The target is a DUF2849 domain-containing protein from a Rhodospirillaceae bacterium.

Target sequence: MKSPQVITANRLKDGDVVYLTPENKWSEKIDDAIVARSDEDIAAFMTIAKQAIKDLEIIDPYEFDVEHSGKELKPISMREIIRAAGPTIRRDLGKQARNE

Starting antibody Fv, with heavy (HC) and light (LC) chains each numbered sequentially: VH: QVHLEESGGGLVKPGGSLRLSCVASGFTFSDYVMSWIRQAPGKGLEWLSYISSSGNTISNADSMKGRFTISRDNARSSLYLQVHSLRVEDTAVYYCARILFDESLVEYYFDHWGQGTLVTVSS VL: QSALTQPPSASGTPGQRVTISCSGSSSNIDGRRVHWYQQLPGTAPKLLIYSDNNRPSGVPDRFSGSRSGTSASLAISGLRSEDEADYYCAAKSLLPVRFVFGTGTKVTVL

Predicted complex (target, then binder):
Amino acid sequence: MKSPQVITANRLKDGDVVYLTPENKWSEKIDDAIVARSDEDIAAFMTIAKQAIKDLEIIDPYEFDVEHSGKELKPISMREIIRAAGPTIRRDLGKQARNE
Amino acid sequence: QVHLEESGGGLVKPGGSLRLSCVASGFTFSDYVMSWIRQAPGKGLEWLSYISSSGNTISNADSMKGRFTISRDNARSSLYLQVHSLRVEDTAVYYCARILFDESLVEYYFDHWGQGTLVTVSS
Amino acid sequence: QSALTQPPSASGTPGQRVTISCSGSSSNIDGRRVHWYQQLPGTAPKLLIYSDNNRPSGVPDRFSGSRSGTSASLAISGLRSEDEADYYCAAKSLLPVRFVFGTGTKVTVL
Repeated sequence: MKSPQVITANRLKDGDVVYLTPENKWSEKIDDAIVARSDEDIAAFMTIAKQAIKDLEIIDPYEFDVEHSGKELKPISMREIIRAAGPTIRRDLGKQARNE
Repeated sequence: QVHLEESGGGLVKPGGSLRLSCVASGFTFSDYVMSWIRQAPGKGLEWLSYISSSGNTISNADSMKGRFTISRDNARSSLYLQVHSLRVEDTAVYYCARILFDESLVEYYFDHWGQGTLVTVSS
Repeated sequence: QSALTQPPSASGTPGQRVTISCSGSSSNIDGRRVHWYQQLPGTAPKLLIYSDNNRPSGVPDRFSGSRSGTSASLAISGLRSEDEADYYCAAKSLLPVRFVFGTGTKVTVL
């Protein structure tokens, strides 16, 4: 059985780590991400990501494996856990450090 | 065959406002990221802003600081720049430009430019 | 706003080779592509070289570009009177991404 996947990228205007949403937008919150359940879903989502590159919105899109923990999405790999919580080019220390 | 035609420039007093327009033809306007660039008399080129093909993503140079607003109307194949609180240093030719995406290199450059519209800010 | 540094002028006689430098920093040139624009007197800029060394259709092969580290160069071989123009390099700055132009070089044909 194939693990569910999400699409991540870096947003060009600020460098933040972002995730593709069901509204075909890009969110800093992994829990907003649309979940791919098949190779067909990935192909469709990557087509959306290619258009976002053309539009100067994001760069370096790729899929990665997640698992559900209740309503939360948790990356399987340490790299993606760090990216989801990691630093930004903004003054904040990271997404989890924001008090917004 | 690609054509960009700016309009809306003119003489305005400091503190005034103008709305610059750019009408596109010869290509599918709604497929392209569009941009404004300006050039003060005797000076170099300064990028101001771009707007994504759908209008959903906007990026502005720091010099715009909320005084300039980019927008587009895809049904009219038109790009706009609303300029407020004009200052003498905003005197420039304002150019409309199309951004071409080069997929093979993941690069962006201004492949077509309009002729420009002159904004003169003088008391 | 950050700019790429170019010499303010360059000159040559017909047939000579003229080069124009474009100096940047690791935030805008190093590891990124440089584009060049030609602005003939009284006209809008026009794309001359894209992505370091590529010529659009209609640009003669006597125009060439290169990039190394934080510097780029435009060369005009076989200089002609119609090459008298202002030349601008351009690149994207690093995060946040901004489009940045060089300070411009006026080429004079003697």

All structures and effects on binding described here come from computation, not experiment.

The first mutant carries HC p.Phe101Asn, replacing a CDR-H3 ring that rests against target Ile53 and Lys54. All told, it is predicted to bind about as well as the starting design, which remains the reference. Asn101 keeps only the Lys54 contact, while LC Leu95 picks up target Leu12 and Ile59. Such shifts elsewhere may offset the missing ring.

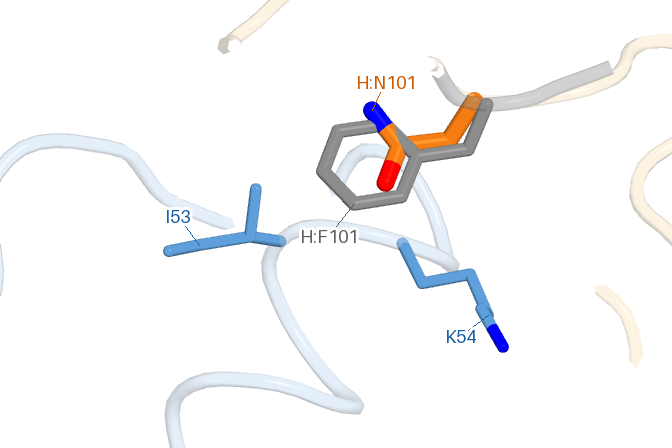
HC p.Phe101Asn beside target Ile53 and Lys54, with the old side chain gray, the new one orange and target residues blue. In every panel, a dashed line is a polar contact in that particular model; only those that persist from model to model count as bonds in the text.

The next mutant combines HC p.Asn56Ala, HC p.Tyr108Ile and LC p.Val97Ala. Asn56 has no stable target contact. Tyr108, in CDR-H3, hydrogen-bonds to the backbone of target Ile53 and leans on Leu56, while Val97, in CDR-L3, meets target Leu12 through packing and a backbone hydrogen bond. These mutations may render the binder far less potent than the reference, according to the prediction. No reliable pose emerges. Isoleucine cannot replace the tyrosine's hydrogen bond, but no single mutation can be blamed.

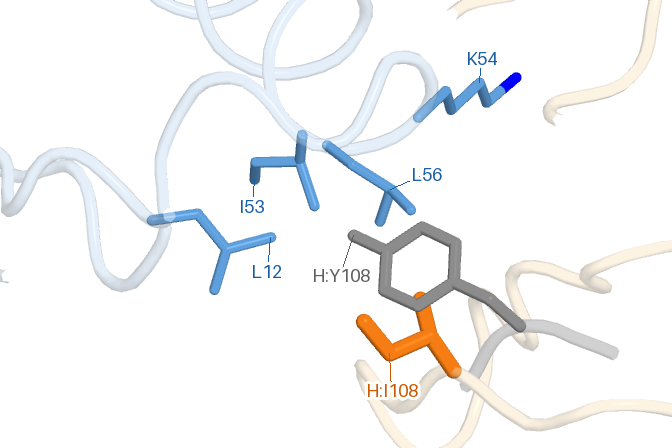
HC p.Tyr108Ile with target Leu12, Ile53, Lys54 and Leu56.

Here HC p.Tyr108His is examined, changing that same contact with target Ile53 and Leu56. Predicted binding is enhanced, and the mutant becomes the reference. His108 hydrogen-bonds to the backbones of both Ile53 and Lys54 and nestles against Ile53 and Leu56. Its compact polar ring probably suits the backbone exposed near the end of this target helix while preserving a flat packing face.

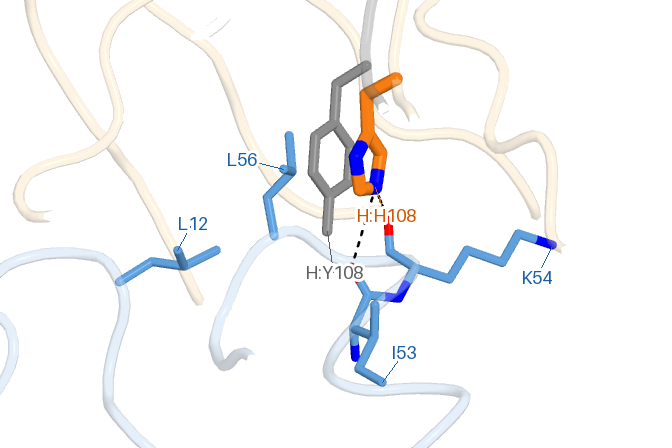
HC p.Tyr108His with target Leu12, Ile53, Lys54 and Leu56.

HC p.Tyr50Lys replaces a CDR-H2 residue that lies against target Leu56 and hydrogen-bonds to its backbone. The prediction is that this is detrimental to binding, so the reference stands. Lys50 still touches Leu56 but bonds to the backbone of target Asp55 instead. LC Val97 gains contact with Leu56 as HC Ile99 loses it. A flexible, charged chain is probably a poorer neighbor for this leucine than an aromatic ring.

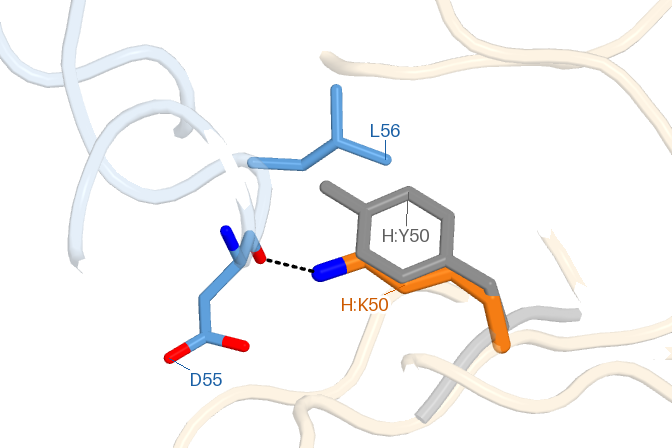
HC p.Tyr50Lys with target Asp55 and Leu56.

HC p.Ser53Gly, p.Phe101Glu and p.His108Leu come together. Ser53, in CDR-H2, hydrogen-bonds to target Asp55 through side chain and backbone, and the two rings both engage target Ile53 and Lys54. Overall, this mutant is expected to bind far more weakly than the reference and is set aside. The complex cannot be modelled with confidence. Losing the hydrogen-bonding side chains at HC 53 and 108 together is a plausible cause, though the new glutamate may contribute.

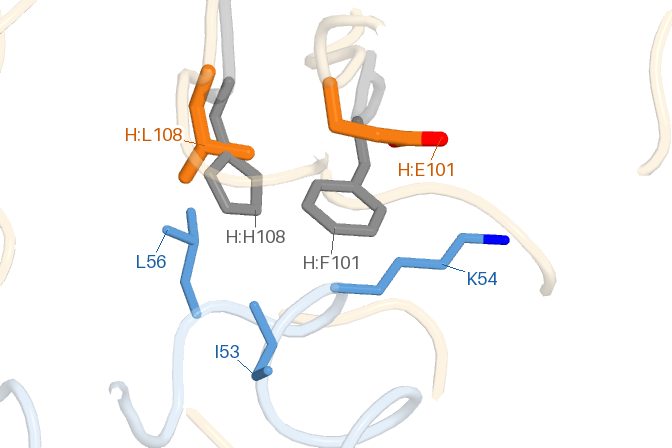
HC p.His108Leu and p.Phe101Glu, laid onto the reference pose, with target Ile53, Lys54 and Leu56.

HC p.Phe101Leu puts an aliphatic group in place of the ring touching target Ile53 and Lys54. It may make the binder less potent, by computation, and the reference is kept. Leu101 retains both contacts, but HC Tyr50 loses its hydrogen bond to target Leu56, HC Ile99 leaves that residue, and LC Val97 loses its backbone bond to target Leu12. Since asparagine was tolerated here, a subtle shift in the pose seems a likelier explanation than a need for aromaticity.

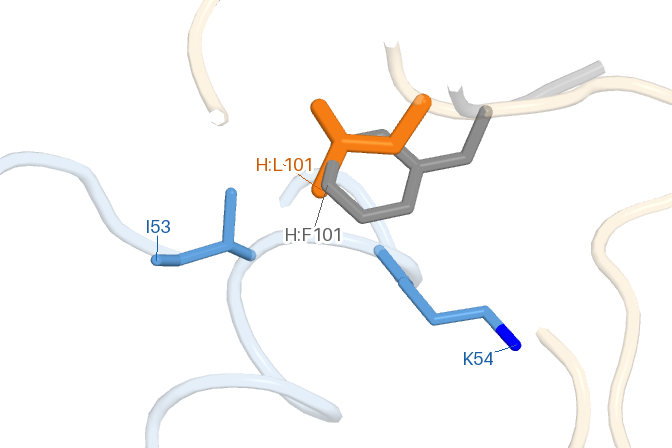
HC p.Phe101Leu with target Ile53 and Lys54.

Here HC p.Val106Asp, HC p.His108Tyr and LC p.Leu94Ile are examined together. Val106 grazes target Ile53, Leu94 grazes target Leu12 and Ile59, and His108 bonds to the backbones of target Ile53 and Lys54. Modelled binding is diminished, leaving the reference unchanged. Asp106 remains marginal, Ile94 has no lasting contact, and Tyr108 lacks the bond to Lys54. This fits the earlier preference for histidine, although the other mutations may share the cost.

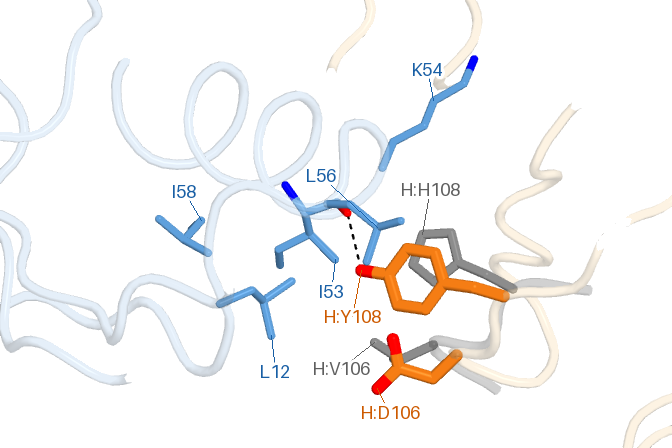
HC p.His108Tyr and p.Val106Asp with target Leu12, Ile53, Lys54, Leu56 and Ile58.

Another mutant joins HC p.Ser52Tyr, HC p.Glu103Tyr and LC p.Phe99Leu. Ser52 in CDR-H2 sits against target Asp55, Glu103 in CDR-H3 has no consistent partner, and Phe99 in CDR-L3 contacts target Leu56. The combination is predicted to be highly detrimental relative to the reference and is dropped. It yields no dependable pose. Crowding near Asp55 and thinner cover over Leu56 are both possible, but cannot be separated.

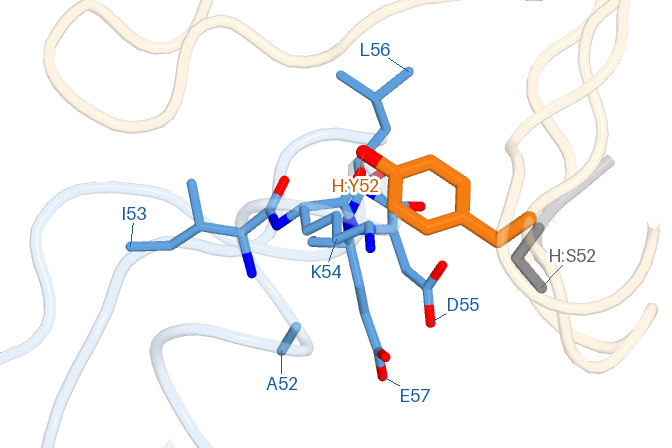
HC p.Ser52Tyr, laid onto the reference pose, with target residues Ala52 through Glu57.

HC p.Ser53Arg replaces the serine that hydrogen-bonds to target Asp55. All told, this mutant is predicted to bind more strongly, and it becomes the reference. Arg53 keeps the backbone bond to Asp55, adds a salt bridge with it, and hydrogen-bonds to target Gln51. It also lies along target Lys54. The long reach and the pairing with aspartate apparently outweigh that nearby positive charge.

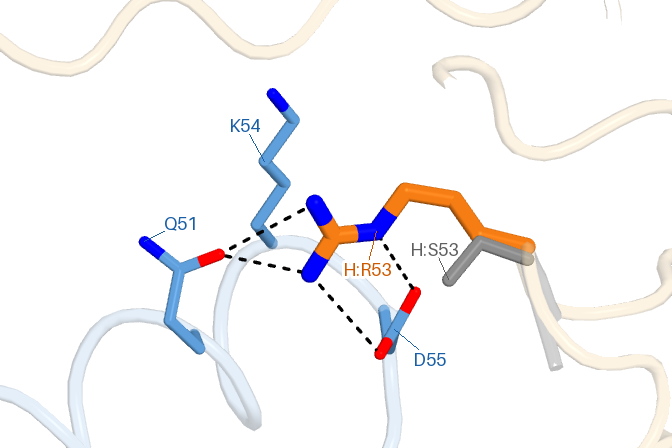
HC p.Ser53Arg with target Gln51, Lys54 and Asp55.

HC p.His108Asn exchanges the ring bonded to the backbones of target Ile53 and Lys54 for an amide. It may leave the binder less potent than the reference in the model, so histidine stays. Asn108 retains only the contact with target Leu56. Polarity alone seems insufficient, and the ring's reach and shape probably position the hydrogen bonds.

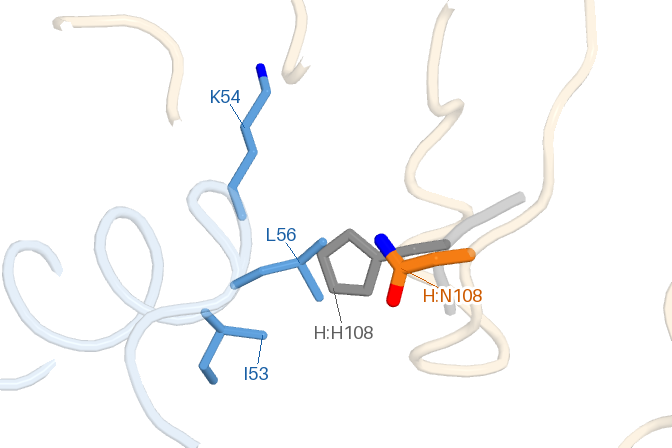
HC p.His108Asn with target Ile53, Lys54 and Leu56.

Here HC p.Ser52Arg is examined, at the small residue resting against target Asp55. Computed binding is diminished, and the reference holds. Arg52 touches target Asp55 and Glu57 without forming a salt bridge to either, and HC Thr57 loses its contact with Glu57. The added bulk probably disturbs a close fit without the reward of a charge pair.

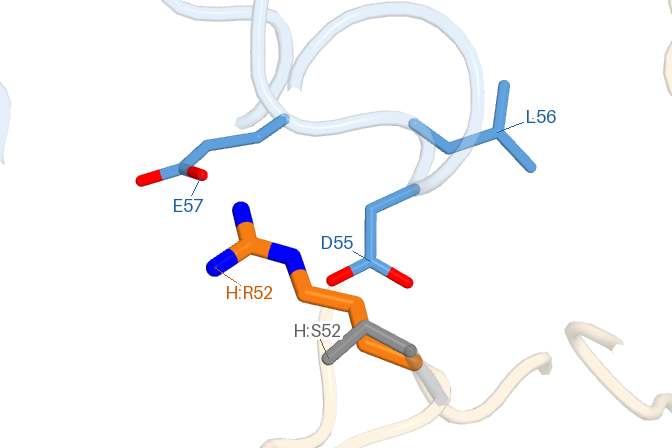
HC p.Ser52Arg with target Asp55, Leu56 and Glu57.

HC p.Val33Tyr, p.Arg53Ser and p.Phe101Tyr are combined. Val33 in CDR-H1 abuts target Asp55, Arg53 engages target Gln51, Lys54 and Asp55, and Phe101 touches target Ile53 and Lys54. The set is expected to be severely detrimental relative to the reference and is not kept. No convincing pose is found. Serine gives up the salt bridge, but earlier designs docked with it, so the added bulk at HC 33 or 101 probably contributes.

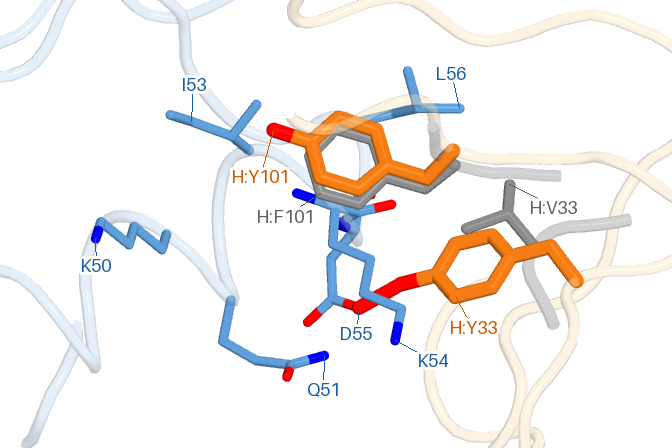
HC p.Val33Tyr and p.Phe101Tyr with target Lys50, Gln51 and Ile53 through Leu56.

HC p.Asp31Asn neutralizes a CDR-H1 residue that only brushes target Lys54. On balance, the mutant is predicted to bind no differently, and the reference is retained. Asn31 is just as peripheral, which suggests that the charge here matters little.

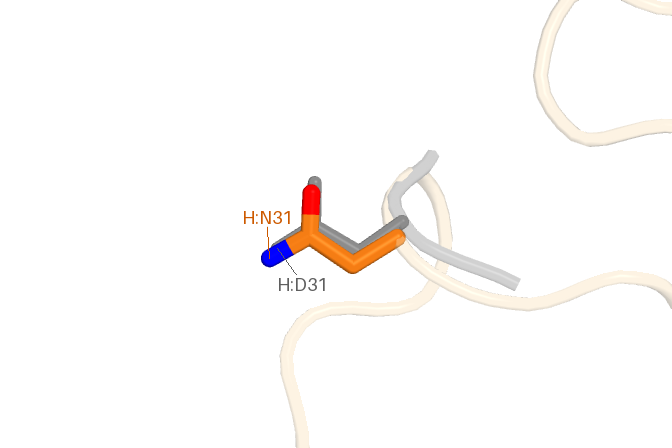
HC p.Asp31Asn, with no target residue near enough to be drawn.

HC p.Asp31Asn is then joined by LC p.Lys92Leu and LC p.Leu95Trp, both in CDR-L3. Asp31 skims target Lys54, Lys92 has no regular contact, and Leu95 lies against target Gly15. Together they may render the binder more potent, as modelled, and all three pass into the new reference. Trp95 spreads across target Asn10, Arg11, Leu12, Gly15 and Ile59, Leu92 lightly touches target Leu56, and Asn31 stays peripheral. LC Leu94 settles against Leu12, while LC Val97 loses its backbone bond there and HC Ile99 leaves Leu56. The broad indole is a plausible source of the gain, but neither LC mutation is tested alone.

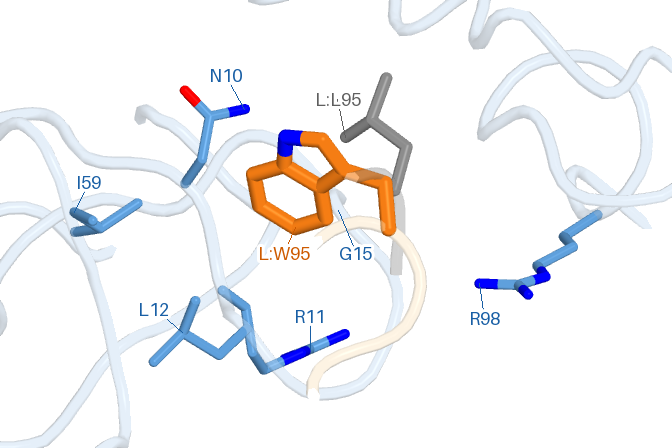
LC p.Leu95Trp with target Asn10, Arg11, Leu12, Gly15, Ile59 and Arg98.

Here HC p.Arg53Tyr is examined, replacing the residue that bonds to target Gln51, lies along Lys54 and pairs with Asp55. Predicted binding is diminished, so arginine stays. Tyr53 keeps hydrogen bonds to Gln51 and Asp55 but loses the salt bridge, the Lys54 contact and the bond to the Gln51 backbone. As with serine, a neutral hydroxyl seems unable to match the charged group.

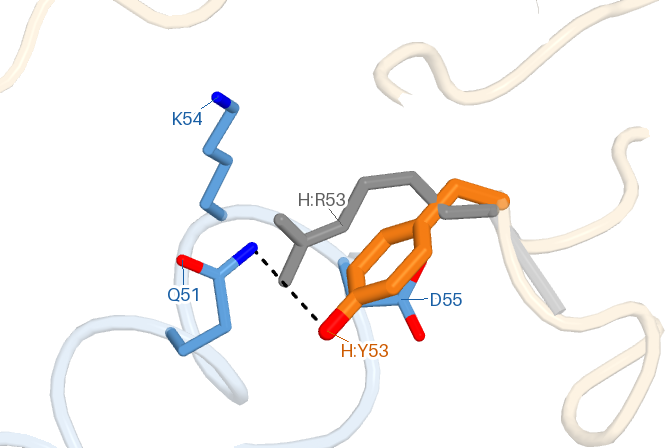
HC p.Arg53Tyr with target Gln51, Lys54 and Asp55.

The best design overall carries HC p.Asp31Asn, p.Ser53Arg and p.Tyr108His with LC p.Lys92Leu and p.Leu95Trp. It has a confidently modelled interface and is predicted to bind far better than the starting design.

Final sequence: VH: QVHLEESGGGLVKPGGSLRLSCVASGFTFSNYVMSWIRQAPGKGLEWLSYISRSGNTISNADSMKGRFTISRDNARSSLYLQVHSLRVEDTAVYYCARILFDESLVEHYFDHWGQGTLVTVSS VL: QSALTQPPSASGTPGQRVTISCSGSSSNIDGRRVHWYQQLPGTAPKLLIYSDNNRPSGVPDRFSGSRSGTSASLAISGLRSEDEADYYCAALSLWPVRFVFGTGTKVTVL

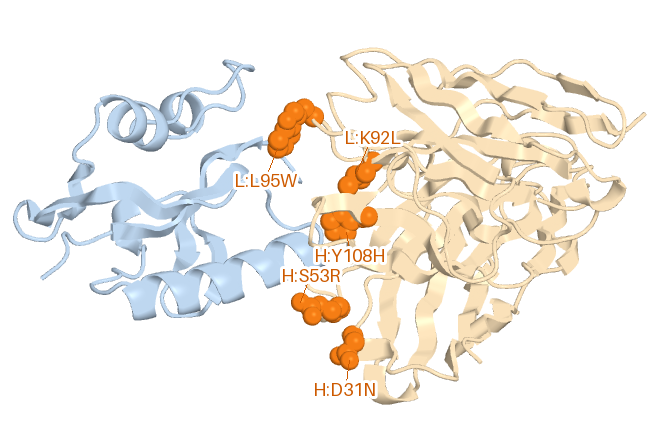
The whole final complex, with the target pale blue, the binder pale orange and side chains that differ from the start as orange spheres.

The predictions favor a binder that grips the target's helix from Lys50 to Asp55 and the loop just after it. At HC 53 they favor arginine, which pairs with target Asp55 and reaches Gln51. At HC 108 they favor histidine, which bonds to the backbones of target Ile53 and Lys54. Target Leu56 appears to want hydrophobic neighbors, supplied by HC Tyr50 and LC Phe99. On the adjoining patch around target Leu12, Gly15 and Ile59, the favored design places tryptophan at LC 95, with LC Leu94 and Val97 against Leu12, although the tryptophan's gain comes together with LC Leu92. HC Glu103 also forms a salt bridge with target Lys50 in the final model, but its value is not tested alone.

The predictions argue against lysine at HC 50, leucine at HC 101, tyrosine at HC 53 and asparagine at HC 108. They favor keeping HC 52 small and, less certainly, HC 33, both of which sit against target Asp55. A positive charge near that acid appears useful only where it can form a salt bridge. Asparagine is tolerated at HC 31 and 101, whereas every mutant that changes several established contacts at once is predicted to bind far more weakly.